# Nanobody variants against a carboxymuconolactone decarboxylase-like protein

The target is a carboxymuconolactone decarboxylase-like domain-containing protein from Pseudomonadota.

Target sequence: MEDLDHYEAIPEFNRLRNEVLWGDVWKQTELSLRDRSLVTCAILGALGKTSELEYHMGLGIENGLTPDELRGLVVQLAIYSGWPNGVAAAKAGLAIFKADSQKSE

Starting nanobody, numbered sequentially along the chain: DVQLVESGGGLVQPGGSLRLSCAASGFLSDVKRMGWFRQAPGKEREFIGAIRRDDGSTYYAVSEKGRFTISRDNSKNTLYLQMNSLRPEDTAVYYCAASLFKSEWGIRELFFHYWGQGTLVTVSS

Backbone model:
């Protein structure tokens, strides 16, 4: 499990995260927050960054993605970036998918 | 920015009770949930439960079986954890945490954005 030690250990990296990543790029409007989250999830899934993908799937829900849209993302990843990436993405979203299925009952 | 400070930890005998407090300060308007985690020696941090800031509803990890109760004061800025019927396996560092995400499925520590320094609870005869 990652805490924030690596950001604290590299102050300029932490400054860029706060001021540029979250403070600038994520506030830009060429993509809605929802669309920016979907693109981010797709990139992380294709690169196999499973811990970061889990977080960004959660942020995606907060930004307006639905569980069904994230299921679609998993399928797209499996086809375009390789089946193992799809499996990893499914696992990264599993808490979301299980909670969504239980609400259908 | 958000600051969380836990208090109330200490030594307690098996079967005893203890109440932990967490004082939250700073910019709290975006905080959607506050909750408690614990970490026993050699183990990963474990979710105990949380309270939604908007409506005060509480929810708990399945394993906690009603021995622990989360509440808050009228200001909504102090979070409590009431622990009853304590056992030696409850020995851990207890952490207060706050999340900018409102969804209850997000119970892993990854989904909590602010953390206190922790307070040690030791349950021993």
């Amino acid at each position: 499990m990652e805490d924030l030690d690596h950001y604290e250990a590299i102050p300029e990296f932490n400054r860029l995260r706060n001021e540029v990543l979250w403070g600038d790029v994520w506030k830009q409007t060429e993509l809605s927050l929802r669309d920016r989250s979907l693109v981010t999830c797709a990139i992380l899934g294709a690169l196999g960054k499973t811990s970061e993908l889990e977080y960004h799937m959660g942020l995606g829900i907060e930004n307006g993605l639905t569980p069904d849209e994230l299921r679609g993302l998993v399928v797209q990843l499996a086809i375009y970036s390789g089946w193992p990436n799809g499996v990893a993405a499914a696992k990264a979203g599993l808490a979301i998918f299980k909670a969504d299925s239980q609400k259908s009952e | 920015d958000v600051q969380l400070v836990e208090s109330g930890g200490g030594l307690v005998q098996p079967g005893g009770s203890l109440r932990l407090s967490c004082a939250a300060s700073g910019f709290l308007s975006d905080v959607k949930r506050m909750g408690w985690f614990r970490q026993a020696p050699g183990k990963e941090r474990e979710f105990i439960g949380a309270i939604r800031r908007d409506d005060g509803s509480t929810y708990y990890a399945v394993s906690e079986k009603g021995r622990f109760t989360i509440s808050r004061d009228n200001s909504k800025n102090t979070l409590y954890l009431q622990m009853n019927s304590l056992r030696p396996e409850d020995t851990a560092v207890y952490y207060c945490a706050a999340s900018l995400f409102k969804s209850e499925w997000g119970i892993r520590e990854l989904f909590f954005h602010y953390w206190g320094q922790g307070t040690l609870v030791t349950v021993s005869s």

All structures and outcomes here are computed predictions, and none has been tested experimentally.

## 1. H113N

The binder's H113, in the CDR3 loop, rests against target Y55 and forms a hydrogen bond with it. Can asparagine, which also forms hydrogen bonds, take its place?

Prediction: Predicted affinity decreases sharply, and the variant cannot be placed reliably on the target. The smaller amide may be unable to reproduce the ring's reach and packing. The starting design remains the template, the sequence on which new mutations are made.

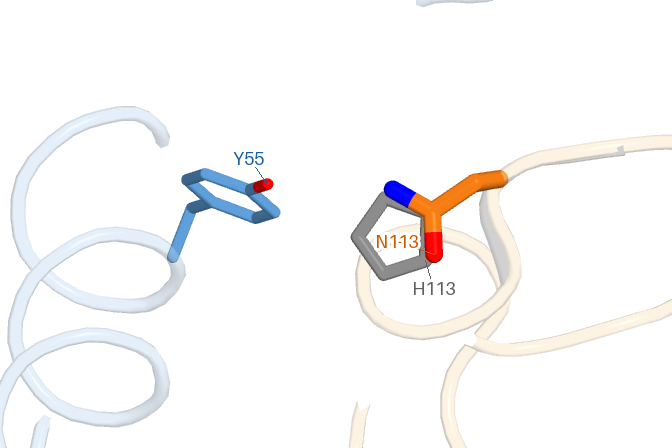
H113N laid onto the template's pose, with the old side chain in gray, the new one in orange and target Y55 in blue. Throughout, dashed lines are the polar contacts of just the one model drawn; the text follows the consensus of the predictions, so the two can differ.

## 2. H113A

What happens if binder H113, the partner of target Y55, is trimmed to alanine?

Prediction: There is a large decrease in predicted affinity, with no dependable binding pose. A methyl group cannot form the hydrogen bond and probably offers Y55 too little surface. The template keeps H113.

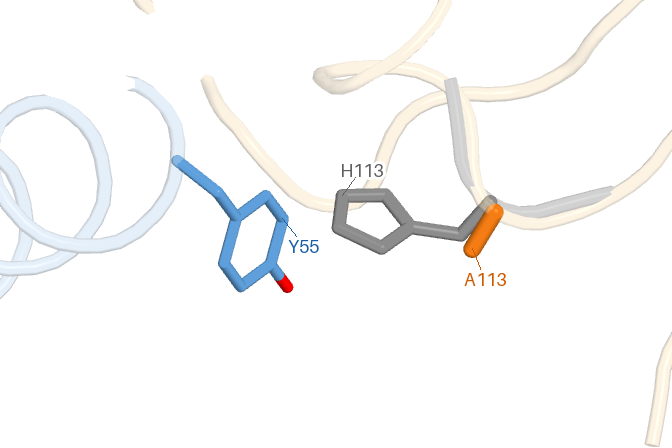
H113A overlaid on the template's pose beside target Y55.

## 3. E109M

Binder E109 lies in CDR3 but has no consistent contact with the target. Does exchanging its charge for a flexible, nonpolar methionine matter?

Prediction: Predicted affinity is about the same. M109 only grazes target M1 and E2, at the start of the chain, and such a marginal contact probably adds little. The mutation is not kept.

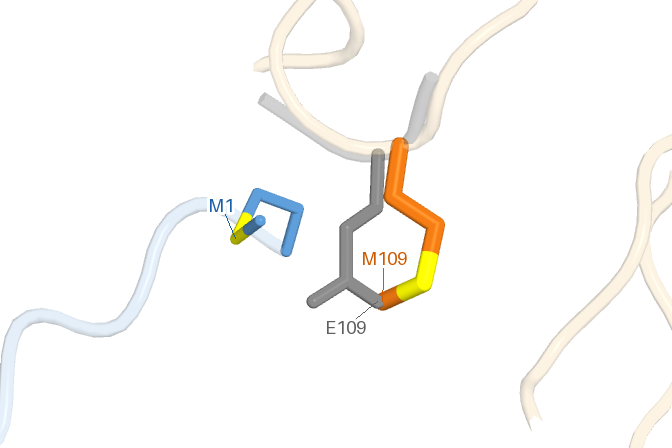
E109M shown with target M1.

## 4. R108N

Binder R108, in CDR3, lies against target E54 and forms a salt bridge with it. How does a short, neutral asparagine fare here?

Prediction: Predicted affinity decreases steeply, and the binding pose becomes uncertain. Asparagine lacks both the positive charge and the length of arginine, either of which could matter beside the acidic E54. R108 stays.

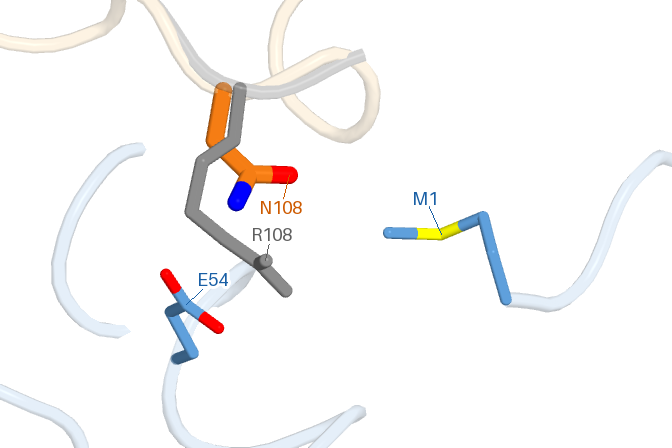
R108N laid onto the template's pose, with target M1 and E54.

## 5. E109D and L110D

In the binder's CDR3, E109 has no regular target partner, while L110 packs against target E54 and Y55. What if both become aspartate?

Prediction: The pair greatly decreases predicted affinity and is dropped. No reliable complex emerges. A plausible cause is that D110 replaces nonpolar packing with a negative charge near target E54, although this variant cannot separate the two mutations.

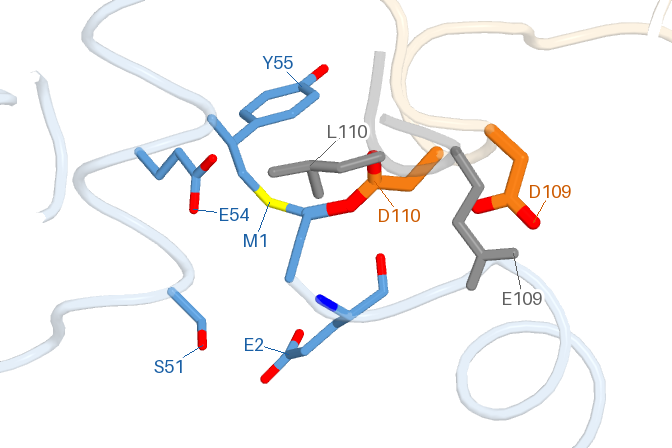
L110D and E109D with target M1, E2, S51, E54 and Y55.

## 6. W105Y and F111Y

Binder W105 touches target G58 and I96, and binder F111 sits against target E54 and Y55. What does tyrosine do at both of these CDR3 positions?

Prediction: Predicted affinity increases, and this variant becomes the template. Y105 contacts target P67, I96, A99, D100 and K103, with a hydrogen bond to D100. Y111 retains the packing against E54 and Y55, adds G58, and forms a hydrogen bond to the E54 backbone. Elsewhere, binder R108 gains contact with target A95, while binder S103 loses a hydrogen bond to target E62 but keeps the one from its backbone.

Tyrosine may suit these sites because it combines a ring for packing with a hydroxyl for polar partners. Neither mutation can be credited alone.

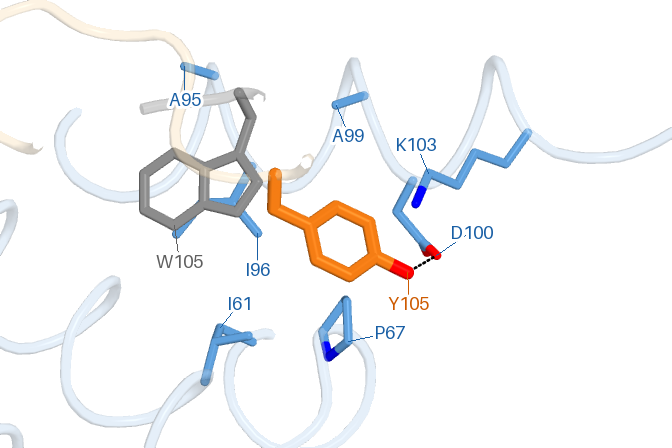
W105Y among target I61, P67, A95, I96, A99, D100 and K103.

## 7. Y105R

Binder Y105 now lies against target P67, I96, A99 and K103 and is hydrogen-bonded to D100. With that acidic residue nearby, how does arginine compare?

Prediction: A large decrease in predicted affinity follows, and the nanobody has no well-defined placement. Any attraction to D100 may be outweighed by putting a charge on a partly nonpolar patch, close to the positive K103. The template is unchanged.

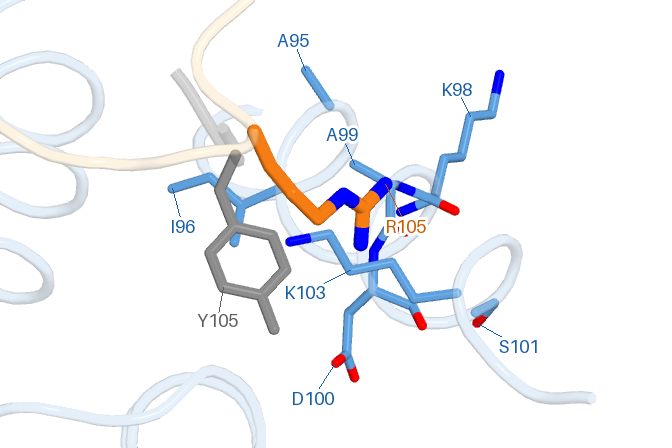
Y105R overlaid on the template's pose, with target A95, I96, K98, A99, D100, S101 and K103.

## 8. Y105D

What about a negative charge, with aspartate replacing binder Y105 against the same target patch around I96, D100 and K103?

Prediction: Predicted affinity again decreases sharply, without a trustworthy pose. Aspartate offers little nonpolar surface and may repel D100. Together with the arginine result, this suggests that the site prefers an uncharged side chain. Y105 stays in the template.

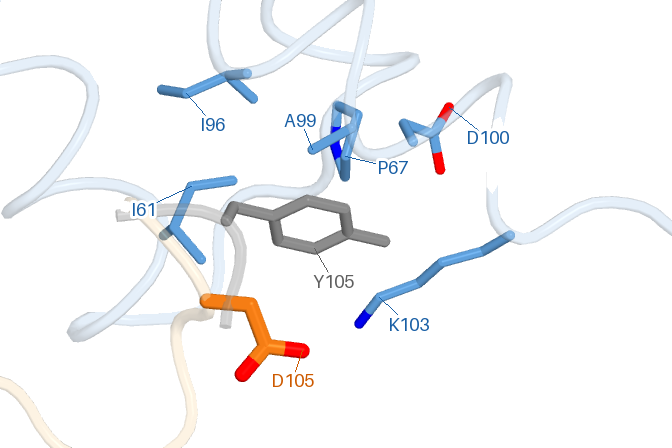
Y105D laid onto the template's pose, with target I61, P67, I96, A99, D100 and K103.

## 9. L110T and Y111Q

Binder L110 and Y111 both cover target E54 and Y55, and Y111 also touches G58 and bonds to the E54 backbone. Can threonine and glutamine fill these roles?

Prediction: Predicted affinity decreases greatly, and the pose is too uncertain to read contacts from. The smaller, polar side chains probably cover this helical surface poorly, though the share of each is unknown. Neither is kept.

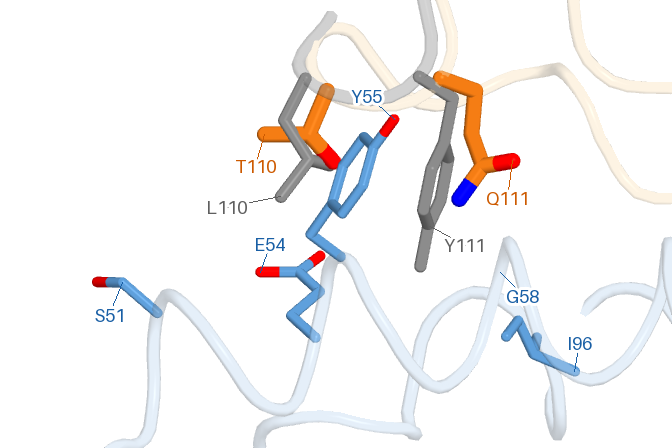
Y111Q and L110T overlaid on the template's pose, with target S51, E54, Y55, G58 and I96.

## 10. H113I

Binder H113 still provides both packing and a hydrogen bond to target Y55. How does the purely nonpolar bulk of isoleucine serve there?

Prediction: The mutation strongly decreases predicted affinity and leaves no reliable pose, so H113 is retained. Since asparagine and alanine also fare badly, the site may need a flat ring and a hydrogen-bonding group together.

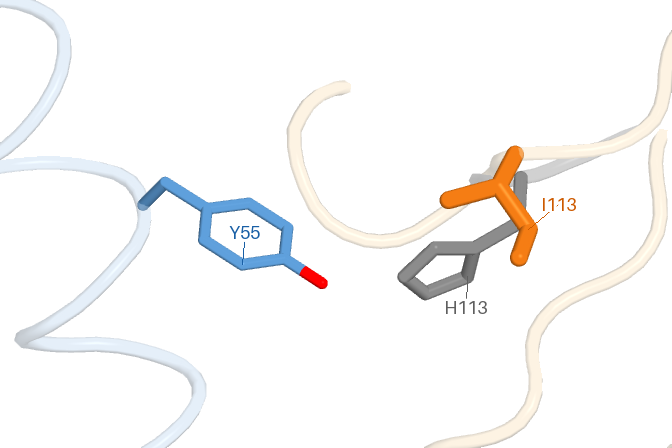
H113I laid onto the template's pose next to target Y55.

## 11. Y105L

Binder Y105 spans target P67, I96, A99, D100 and K103, including its hydrogen bond to D100. What is the effect of leucine here?

Prediction: Predicted affinity increases, and L105 enters the template. It packs against target P67, A99 and D100, giving up the hydrogen bond and the contacts with I96 and K103. The contacts alone do not explain the gain. A compact nonpolar side chain may simply fit more easily, and the bond to D100 appears dispensable.

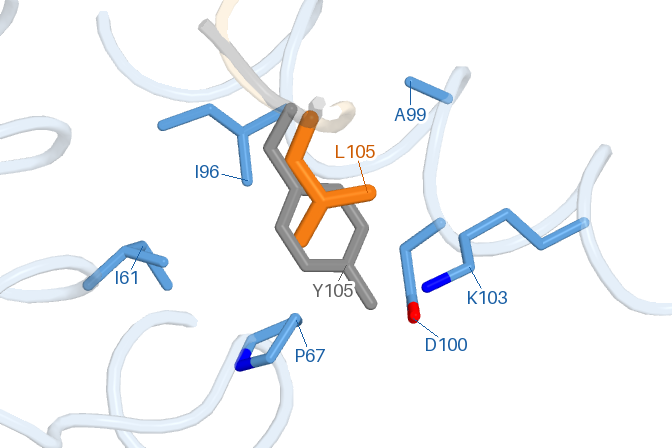
Y105L with target I61, P67, I96, A99, D100 and K103.

## 12. H113N

In the template carrying L105 and Y111, binder H113 remains hydrogen-bonded to target Y55. How does asparagine behave in this setting?

Prediction: As in the starting design, predicted affinity decreases sharply and the pose is unresolved. The preference for histidine thus persists despite the changes elsewhere, perhaps because its ring holds the bonding atom at a suitable distance from Y55. H113 stays.

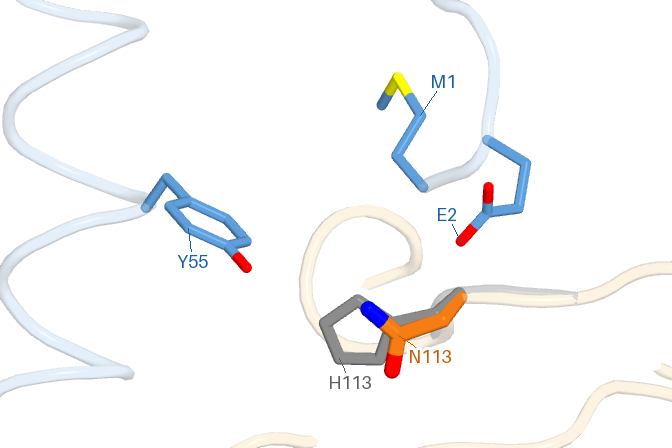
H113N overlaid on the template's pose, with target M1, E2 and Y55.

## 13. R108F and F112R

Binder R108 forms a salt bridge with target E54 and touches A95, whereas binder F112, also in CDR3, makes no lasting target contact. What happens when the two trade side chains?

Prediction: The swap brings a large decrease in predicted affinity and is not adopted. No dependable pose is found. Net charge is unchanged, so the placement of the arginine may be what counts, although losing F112 could also disturb the loop's shape.

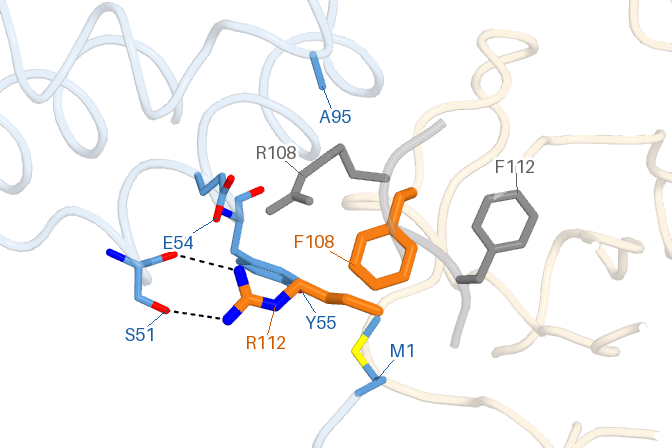
R108F and F112R with target M1, S51, E54, Y55 and A95.

## 14. G106L

Binder G106, in CDR3, has no side chain and no consistent contact with the target. What follows from putting leucine there?

Prediction: An increase in predicted affinity makes this variant the template. L106 nestles against target G58, I61, E62 and I96, and the binder's framework residue W115 gains contact with target M1. Because target G58 has no side chain, it probably leaves a hollow that leucine can fill, with the two isoleucines as nonpolar neighbours.

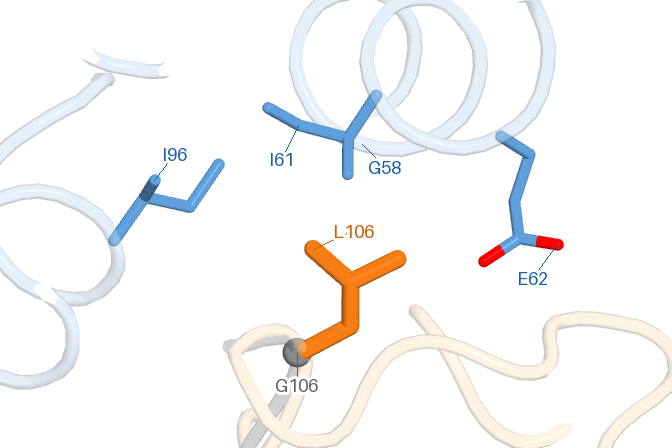
G106L with target G58, I61, E62 and I96.

## 15. L106D

Binder L106 contacts target G58, I61, E62 and I96. Can aspartate, similarly branched but charged, occupy the same space?

Prediction: Predicted affinity decreases steeply. D106 keeps only the packing against G58 and brings its negative charge close to that of E62, while binder S103 loses its backbone hydrogen bond to E62. Repulsion and lost nonpolar contact probably both contribute. The template retains L106.

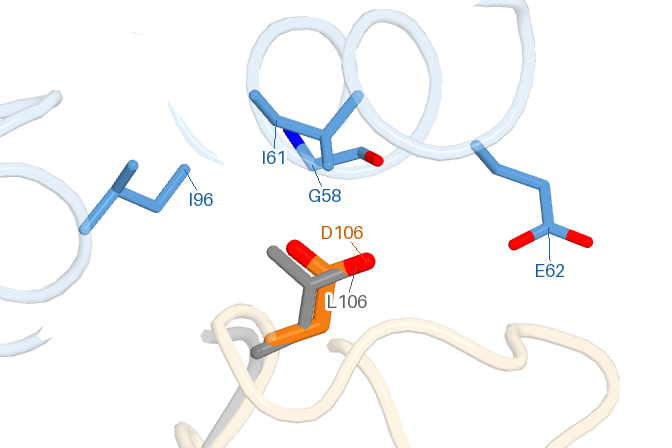
L106D with target G58, I61, E62 and I96.

## 16. F101I and R108I

Binder F101, in CDR3, lies across target Y55, L59 and E62, and binder R108 pairs with target E54 while touching A95. How does isoleucine do at both positions?

Prediction: Predicted affinity decreases by a wide margin, and both mutations are set aside. I101 reaches only E62, and I108 touches A95 with no salt bridge.

The effects spread along the loop. Binder L106 loses its packing against target E62, and binder Y111 its packing against target E54. Binder H113 gives up its hydrogen bond to target Y55 and picks up contact with target M1. One or both of the original residues probably help to seat the whole loop.

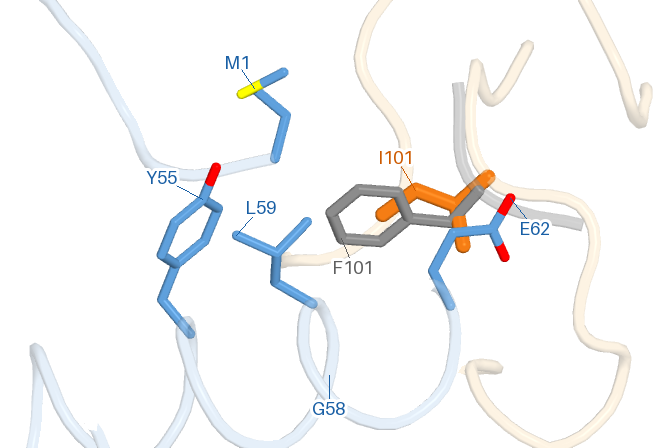
F101I with target M1, Y55, G58, L59 and E62.

## 17. L105Q and Y111P

Binder L105 meets target P67, A99 and D100, while binder Y111 covers target E54, Y55 and G58 and bonds to the E54 backbone. What if they become glutamine and proline, respectively?

Prediction: This variant shows a large decrease in predicted affinity and no settled pose, so the template stands. Glutamine makes position 105 polar, and proline removes the aromatic ring at 111 while constraining the backbone. Either could be responsible.

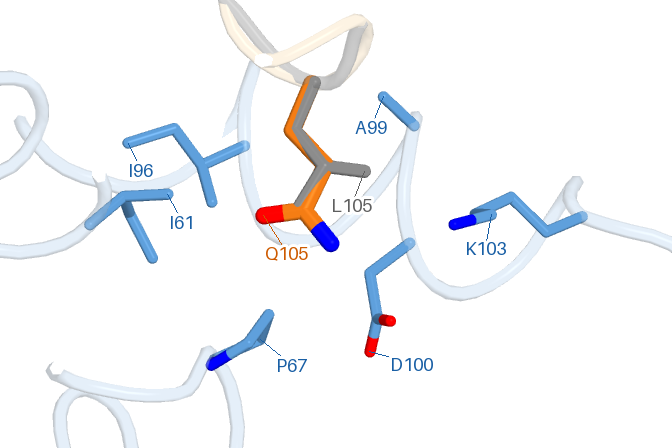
L105Q laid onto the template's pose, with target I61, P67, I96, A99, D100 and K103.

## 18. Y114D

Binder Y114 sits at the end of CDR3, next to H113, with no persistent target contact. Does replacing its ring with aspartate make a difference?

Prediction: Predicted affinity is essentially unchanged. D114 does not engage the target either, which probably explains why so different a side chain is tolerated. The template keeps Y114.

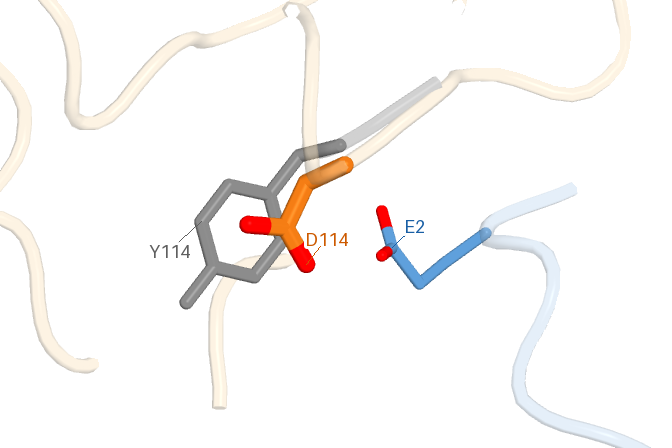
Y114D shown with target E2.

## 19. L100F and Y111R

In CDR3, binder L100 just brushes target E62, and binder Y111 rests on target E54, Y55 and G58, bonded to the E54 backbone. What comes of phenylalanine at 100 together with arginine at 111, near the acidic E54?

Prediction: Predicted affinity decreases greatly, and the complex has no reliable arrangement. Arginine may be a poor substitute for a ring lying against the helix, or F100 may crowd the loop, but the two effects cannot be separated. Neither mutation is carried forward.

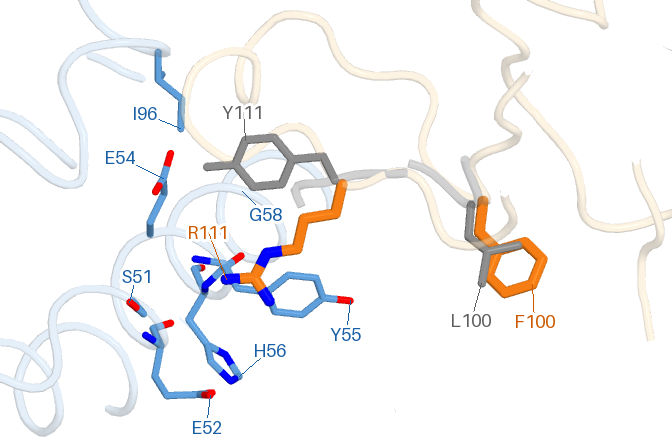
Y111R and L100F overlaid on the template's pose, with target S51, E52, E54, Y55, H56, G58 and I96.

## The resulting design

The best design overall is variant 14, which differs from the start by W105L, G106L and F111Y. Its predicted affinity is far higher than that of the starting nanobody, and its interface is modelled with confidence.

Final sequence: DVQLVESGGGLVQPGGSLRLSCAASGFLSDVKRMGWFRQAPGKEREFIGAIRRDDGSTYYAVSEKGRFTISRDNSKNTLYLQMNSLRPEDTAVYYCAASLFKSELLIRELYFHYWGQGTLVTVSS

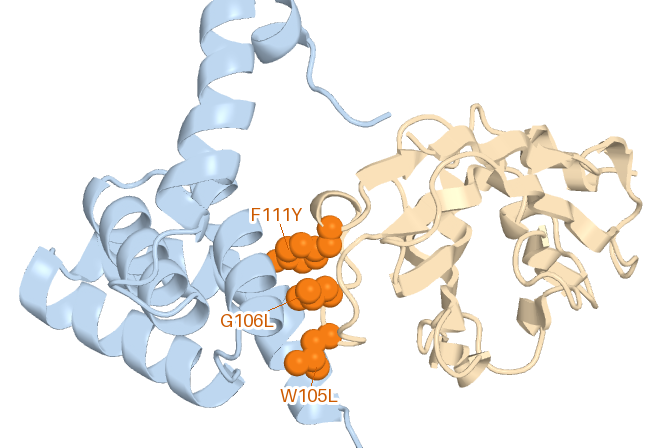
The whole final complex, with the target in pale blue, the binder in pale orange and the side chains that differ from the start as orange spheres.

## What this target wants from a binder

The predictions favor a CDR3 that covers the target's helical surface from E54 to E62 and extends to P67 and the stretch from A95 to D100.

Around target E54 and Y55, they favor a long, positive R108 for the salt bridge and H113 for the hydrogen bond, both supported by single mutations. The binder's aromatic F101, nonpolar L110 and hydroxyl-bearing Y111 complete this patch, although their evidence comes only from paired mutations. The backbones of binder K102 and S103 add hydrogen bonds to target E62.

At binder positions 105 and 106, leucine gives the highest predicted affinity among the residues tried. L105 lies against target P67, A99 and D100, and L106 occupies the space by target G58, I61, E62 and I96. Binder positions 109 and 114, which have little contact with the target, accept E109M and Y114D without predicted benefit.

The predictions argue against either charge at binder position 105, a negative charge at 106 beside target E62, and probably one at 110 beside target E54. They also disfavor giving up the binder's R108 or H113, and suggest keeping aromatic rings at 101 and 111.